# Designing a minibinder against the Doc toxin

A lysine reaches out from a helix of Doc, the death on curing toxin of Gammaproteobacteria, with an isoleucine on one side and a tyrosine on the other. Around it lie leucines, glutamates and more lysines, and this mixture of oily and charged surface is our site.

The target reads: MKVVLLPFAKEDLLEIKYYLSKESPQATKIVGQKIKKSLSLLSENPYIGTIKEDGDILEWHIPGIPYTLPYRIINNQIQVLRVFHEAQNKPSKWELNQN

Our 70-residue minibinder starts as: PPEDYEDYIDEKLFYIFEGPSNPEELLEALEEVDEELEELEEDEEIDPEFFFLLRAFRRILRYYIRRLRQ

Every structure here is computed, and so is every verdict on whether a mutation helps, harms or leaves binding alone; nothing is measured.

At the outset, the binder's first helix lays Leu13, Phe14 and Phe17 against the target's hydrophobic surface, while its acidic residues meet the target's Lys2, Lys10 and Lys36. Its third helix runs alongside the target from Lys10 to Tyr18. Mutations are always in the binder, and each mutant is made from and compared with the incumbent, the best design so far.

## 1. Positions 18, 21 and 60

We begin with valine in place of Glu18, alanine in place of Ser21 and valine in place of Ile60. The mutant is a far poorer predicted binder. On the first helix, Glu18 lies against the target's Lys29 and pairs with Lys36; the short valine reaches neither. In the following loop, alanine gives up hydrogen bonds to the target's Lys17 and Ser21. Val60, on the third helix, keeps isoleucine's partners, so the other mutations look more suspect. The starting design stays.

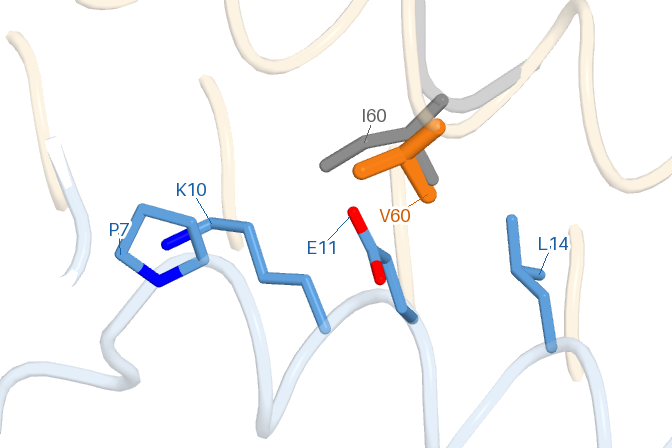
Valine in place of Ile60 near the target's Pro7, Lys10, Glu11 and Leu14, with the old side chain gray, the new one orange and target residues blue. Here and below, any dashes link polar atoms that lie close in one sampled model; the text goes by what most predictions agree on, which may be fewer bonds.

## 2. Positions 14, 16 and 18

Tryptophan in place of Phe14, threonine in place of Ile16 and methionine in place of Glu18 are together predicted to strengthen binding. All sit on the first helix. Tryptophan keeps the target's Leu13, Ile35 and Lys36, trading Leu5 and Leu39 for Gly32. Threonine preserves a backbone hydrogen bond to the target's Lys17 and adds contact with Leu14. Methionine gives up the salt bridge but stretches across the target's Lys29, Gly32 and Gln33. Glycine leaves room for large neighbours, so better coverage there may help, though no single mutation can claim the credit. This mutant becomes the incumbent.

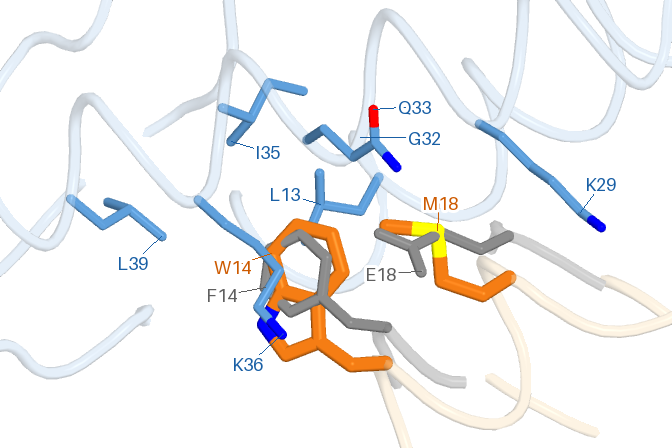
Tryptophan in place of Phe14 and methionine in place of Glu18, with the target's Leu13, Lys29, Gly32, Gln33, Ile35 and Lys36.

## 3. Positions 64 and 67

With arginine in place of Tyr64 and histidine in place of Arg67, the design is predicted to bind much worse. In the incumbent's third helix, Tyr64 covers the target's Leu14, Lys17 and Tyr18, and Arg67 pairs with Glu15. The mutant cannot be placed reliably, so we can only infer that arginine suits the oily patch poorly, or that the shorter, mostly neutral histidine loses the charge pair.

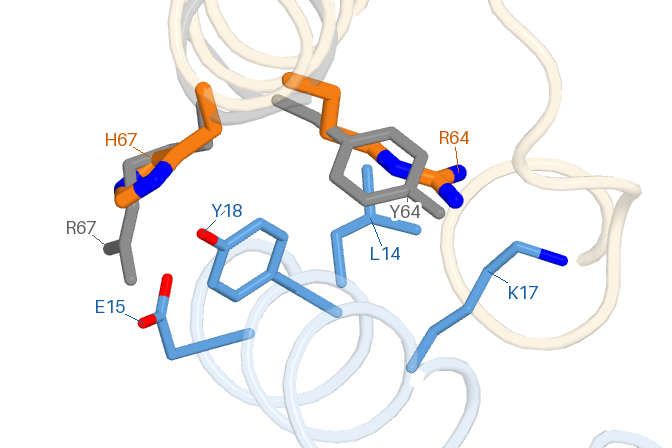
Arginine in place of Tyr64 and histidine in place of Arg67, overlaid on the incumbent's pose near the target's Leu14, Glu15, Lys17 and Tyr18.

## 4. Positions 13, 59 and 67

Next come phenylalanine in place of Leu13, phenylalanine in place of Arg59 and lysine in place of Arg67. They are predicted to weaken binding sharply. Phe13 keeps the target's Lys10, Leu13 and Leu14 and adds Leu5, Lys67 still pairs with the target's Glu15, and position 59 has little contact to lose. These contacts hardly explain the drop. The larger ring may displace the first helix, since the binder's Asp7, Ile9 and Trp14 each lose a partner.

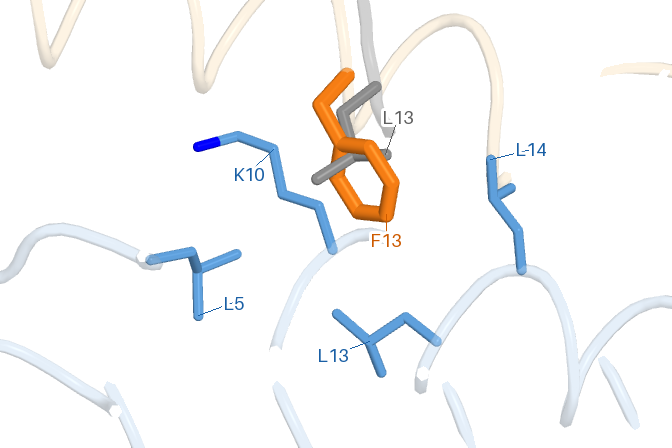
Phenylalanine in place of Leu13 among the target's Leu5, Lys10, Leu13 and Leu14.

## 5. Positions 13 and 60

Isoleucine in place of Leu13, with phenylalanine in place of Ile60, gives a much poorer predicted binder. Ile13 still meets the target's Lys10 but loses Leu13 and Leu14, while Phe60 keeps the target's Leu14 and loses Lys10 and Glu11. Both positions remain hydrophobic, which suggests that shape matters: isoleucine branches closer to the backbone than leucine and fills space differently.

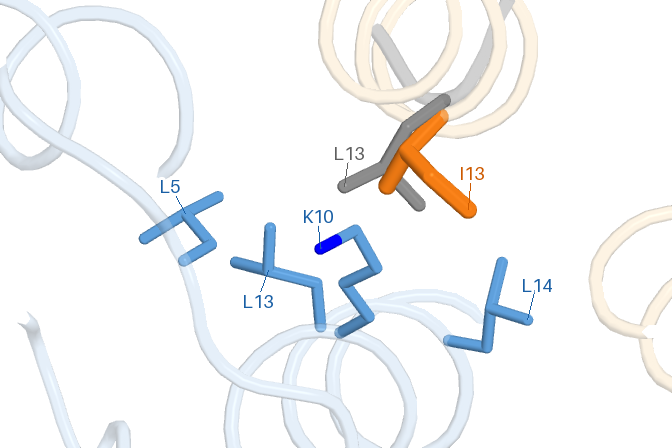
Isoleucine in place of Leu13, with the target's Leu5, Lys10, Leu13 and Leu14.

## 6. Positions 6 and 10

Now we take glutamine in place of Glu6 and alanine in place of Asp10, and the mutant is predicted to bind far worse. Early in the incumbent's first helix, Glu6 rests on the target's Val4 and forms a salt bridge with Lys10, which Asp10 only grazes. No dependable arrangement emerges for the mutant. Removing negative charge beside a lysine is a plausible cause.

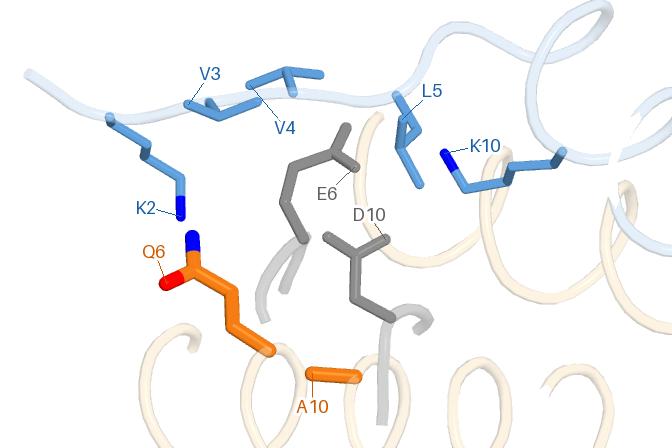
Glutamine in place of Glu6 and alanine in place of Asp10, overlaid on the incumbent's pose near the target's Lys2, Val4 and Lys10.

## 7. Positions 14, 16 and 17

Valine in place of Trp14, glutamate in place of Thr16 and glycine in place of Phe17 are predicted to weaken binding severely. The incumbent's rings cover the target from Leu13 and Ile16 across to Gly32 and Ile35, with the binder's Thr16 on the target's Leu14. The mutant's position is uncertain, but losing both rings presumably hollows out the interface, and glycine may loosen the helix.

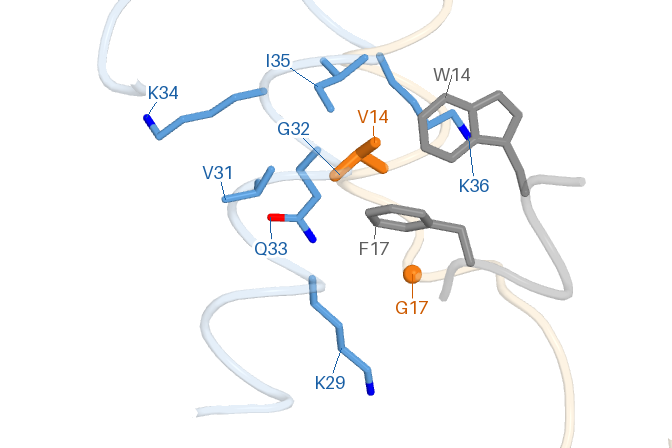
Glycine in place of Phe17 and valine in place of Trp14, overlaid on the incumbent's pose near the target's Val31, Gly32, Ile35 and Lys36.

## 8. Positions 17 and 63

Tyrosine in place of Phe17 and lysine in place of Tyr63 make a better predicted binder. The ring at 17 keeps most of its partners, and the new hydroxyl allows hydrogen bonds to the target's backbone at Thr28 and Gly32. On the third helix, Tyr63 merely brushes the target's Glu15, whereas lysine forms a salt bridge with Glu11. That charge pair is a plausible contributor, but the mutations are not tested apart. Both pass into the new incumbent.

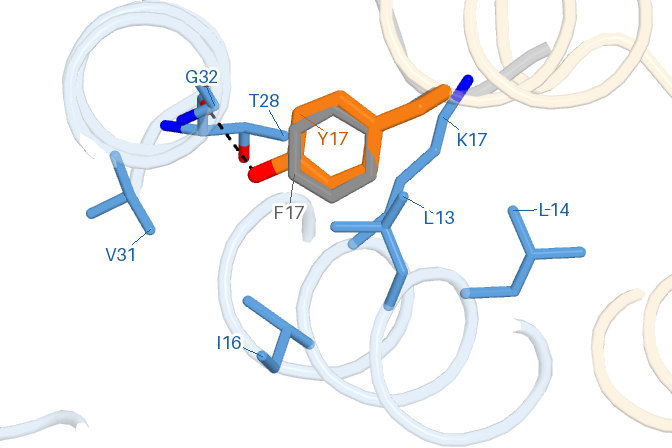
Tyrosine in place of Phe17, with the target's Leu13, Ile16, Lys17, Thr28 and Gly32.

## 9. Positions 4, 13 and 60

This mutant has glutamate in place of Asp4, asparagine in place of Leu13 and leucine in place of Ile60. It is predicted to bind much worse. In the incumbent, Asp4 pairs with the target's Lys2, and Ile60 lies against Pro7, Lys10 and Glu11. Those positions keep their chemical character, whereas asparagine would put a polar amide against the target's Leu13 and Leu14. It is the likeliest culprit, though there is no trustworthy model to check.

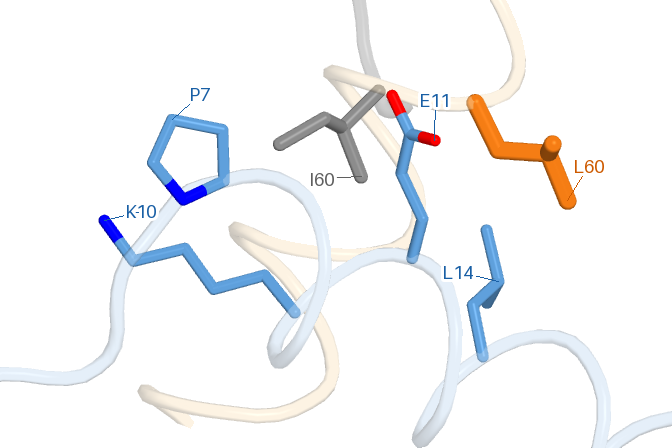
Leucine in place of Ile60 near the target's Pro7, Lys10, Glu11 and Leu14.

## 10. Positions 7 and 68

Arginine in place of Asp7 and glycine in place of Leu68 yield a far poorer predicted binder. The incumbent's Asp7 pairs with the target's Lys2, and its Leu68, late in the third helix, leans on the target's Tyr18. The mutant's placement is unresolved; charge repulsion at one end and lost hydrophobic contact at the other could each be responsible.

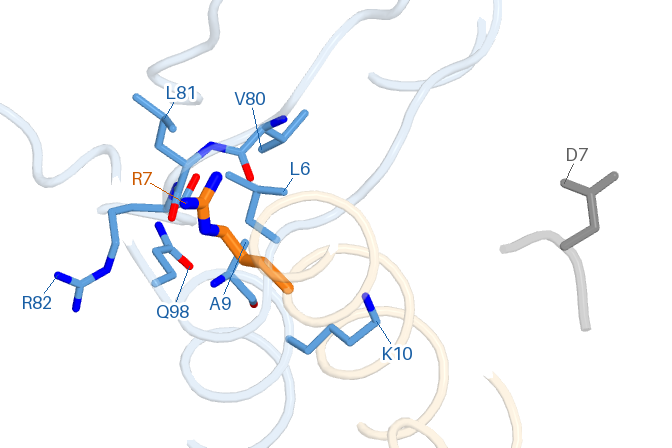
Arginine in place of Asp7, overlaid on the incumbent's pose near the target's Leu6, Ala9, Lys10 and Arg82.

## 11. Positions 14, 18 and 67

Taken together, glycine in place of Trp14, phenylalanine in place of Met18 and lysine in place of Arg67 are predicted to weaken binding greatly. No credible complex results. Glycine removes the ring that covers the target's Leu13, Gly32, Ile35 and Lys36, which may be reason enough. We therefore learn little about phenylalanine beside the target's Lys29, or lysine opposite its Glu15.

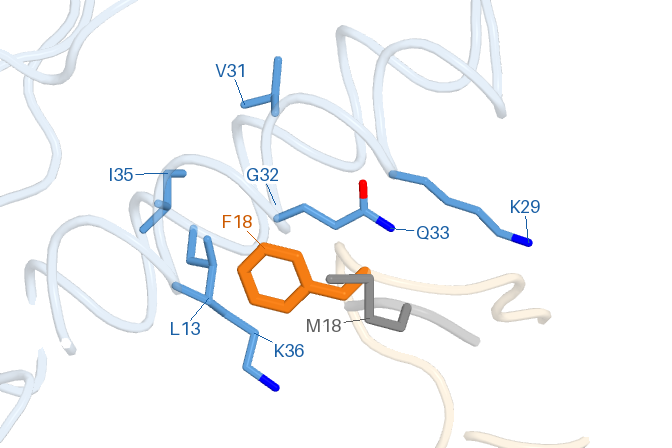
Phenylalanine in place of Met18, overlaid on the incumbent's pose near the target's Lys29, Gly32, Gln33 and Lys36.

## 12. Positions 3, 26 and 56

With aspartate in place of Glu3, phenylalanine in place of Leu26 and threonine in place of Ala56, the mutant is predicted to bind better. None of the old residues has a lasting hold on the target, nor does the new aspartate. But Phe26 reaches from the second helix to the target's Leu14, Lys17 and Tyr18, and Thr56, on the third, meets its Pro7. The binder's Ser21 also gains a hydrogen bond to the backbone of the target's Pro25. A broader interface probably accounts for the gain, and all three mutations join the incumbent.

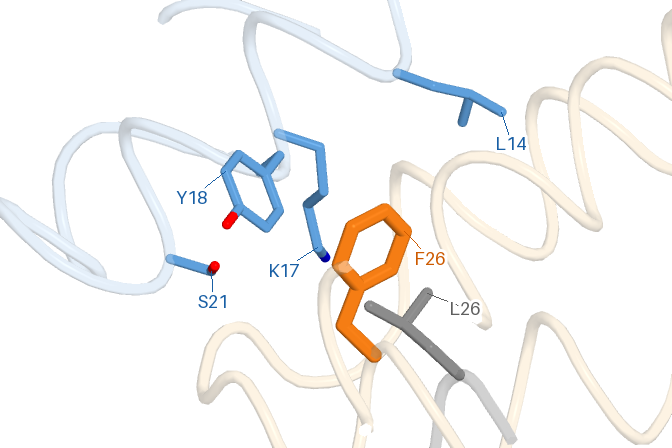
Phenylalanine in place of Leu26, with the earlier binder overlaid on the mutant's pose near the target's Leu14, Lys17, Tyr18 and Ser21.

## 13. Positions 14 and 64

Serine in place of Trp14 and alanine in place of Tyr64 leave a much poorer predicted binder, whose position on the target is unclear. The incumbent's Trp14 covers the patch around the target's Ile35, while its Tyr64 now spans the target's Glu11, Leu14, Glu15 and Tyr18 and hydrogen-bonds to Glu15. Such small replacements would probably leave gaps under both helices.

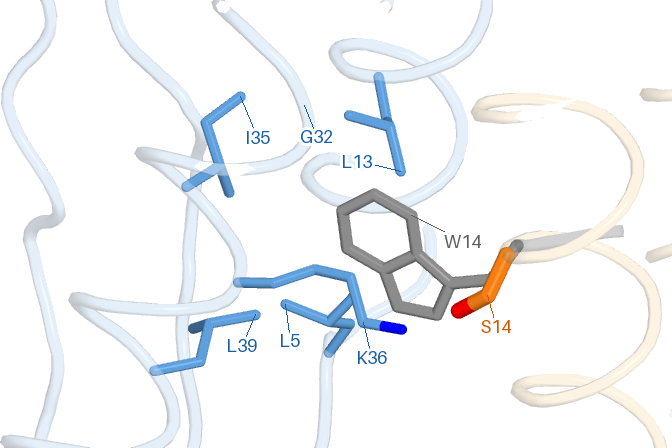
Serine in place of Trp14, overlaid on the incumbent's pose near the target's Leu13, Gly32, Ile35 and Lys36.

## 14. Positions 4, 17 and 26

Here we have leucine in place of Asp4, threonine in place of Tyr17 and glutamate in place of Phe26. The combination is predicted to weaken binding. Leucine drops the salt bridge to the target's Lys2, and threonine only skims the surface that tyrosine covers. Glu26 gains a salt bridge to the target's Lys17 but leaves Leu14 and Tyr18. The new charge pair apparently cannot repay the combined losses.

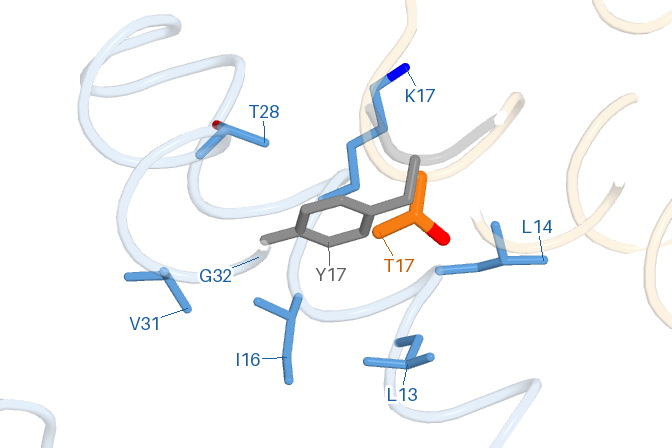
Threonine in place of Tyr17, with the target's Leu13, Leu14, Lys17, Thr28 and Gly32.

## 15. Positions 19 and 20

Given serine in place of Gly19 and tryptophan in place of Pro20, the design is predicted to bind far worse. In the incumbent, both loop residues hydrogen-bond through their backbone to the target's Lys17. Glycine permits unusual backbone angles and proline restricts them, so replacing them may reshape the turn. Without a reliable model, that remains conjecture.

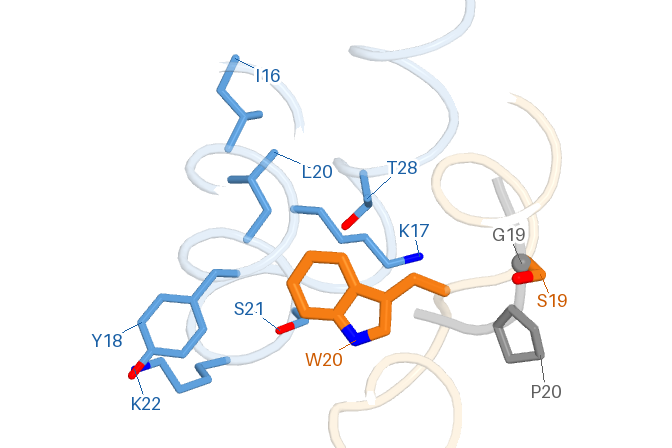
Tryptophan in place of Pro20 and serine in place of Gly19, overlaid on the incumbent's pose near the target's Lys17, Leu20, Ser21 and Thr28.

## 16. Positions 6, 20 and 60

Lysine in place of Glu6, leucine in place of Pro20 and glycine in place of Ile60 are predicted to weaken binding markedly. The mutant finds no convincing placement, and each mutation is suspect. Lysine would face the like charge of the target's Lys10, leucine could disturb the turn at its Lys17, and glycine removes the side chain resting on its Pro7 and Glu11.

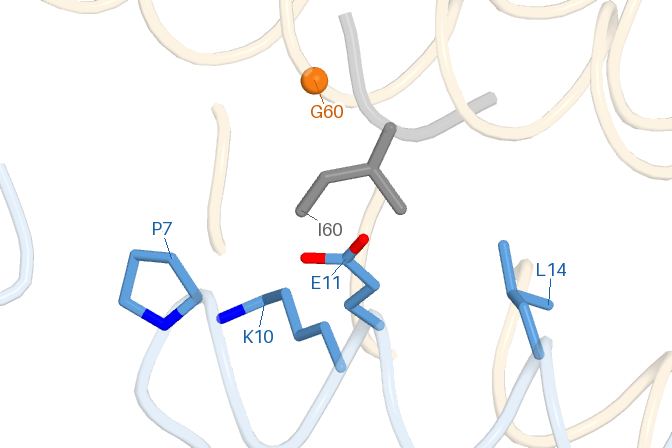
Glycine in place of Ile60, overlaid on the incumbent's pose near the target's Pro7, Lys10, Glu11 and Leu14.

## 17. Positions 17, 21 and 23

A mutant with isoleucine in place of Tyr17, alanine in place of Ser21 and tyrosine in place of Pro23 is a far poorer predicted binder. Its new contacts cannot be established. Isoleucine probably lacks the ring's reach toward the target's Thr28 and Gly32, and alanine has no hydroxyl to offer the target's Pro25. Pro23, which meets the target's Ser21, may also help start the binder's second helix.

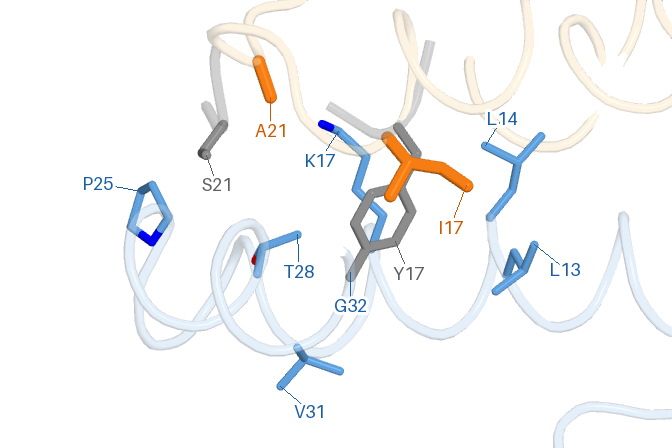
Isoleucine in place of Tyr17 and alanine in place of Ser21, with the target's Leu13, Lys17, Pro25, Thr28 and Gly32.

## 18. Positions 17 and 21

With phenylalanine in place of Tyr17 and phenylalanine in place of Ser21, the mutant is predicted to bind about as well as the incumbent. Phe17 keeps all the ring's packing partners but loses the hydrogen bonds to the target's Thr28 and Gly32. Phe21 still touches the target's Pro25, without serine's hydrogen bond. Unless the mutations offset each other, neither hydroxyl is essential, and the ring is what counts at 17. The incumbent stays.

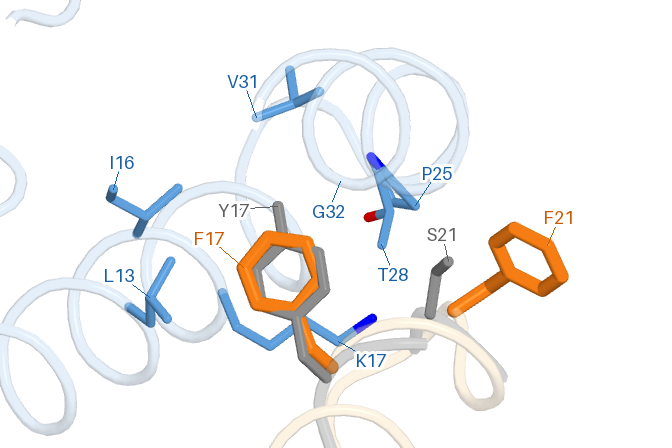
Phenylalanine in place of both Tyr17 and Ser21, with the target's Leu13, Ile16, Lys17, Pro25, Thr28 and Gly32.

## What this target wants

The best design is mutant 12, which also inherits the mutations of mutants 2 and 8. It is a far better predicted binder than the start, and its interface is modelled with confidence.

Its sequence is: PPDDYEDYIDEKLWYTYMGPSNPEEFLEALEEVDEELEELEEDEEIDPEFFFLLRTFRRILRKYIRRLRQ

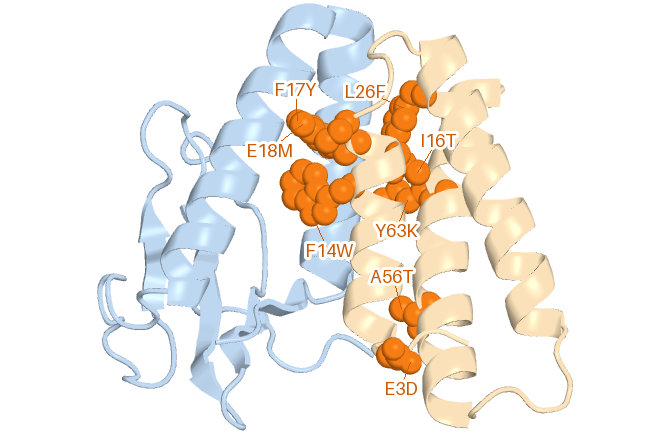
The whole final complex, with the target pale blue, the binder pale orange and side chains that differ from the start as orange spheres.

Because mutations come in groups, advice on any one position is an inference. The predictions favor a hydrophobic centre on the binder's first helix: leucine at 13, a large aromatic at 14, and tyrosine or phenylalanine at 17, together covering the target's Leu13, Gly32 and Ile35. Methionine at 18 fits alongside. They also favor rings at binder positions 26 and 64 against the target's Leu14 and Tyr18, with Thr56 and Ile60 over the target's Pro7.

Around that centre, the favored designs match charges. Acids at binder positions 4, 6, 7 and 10 face the target's Lys2 and Lys10, while the binder's Lys63 and Arg67 face the target's Glu11 and Glu15. The binder's Gly19 and Pro20 present their backbone to the target's Lys17.

The predictions argue against shrinking the aromatic residues, changing the shape or polarity of the binder's Leu13, removing or reversing the acidic charges, and remodelling the glycine–proline turn.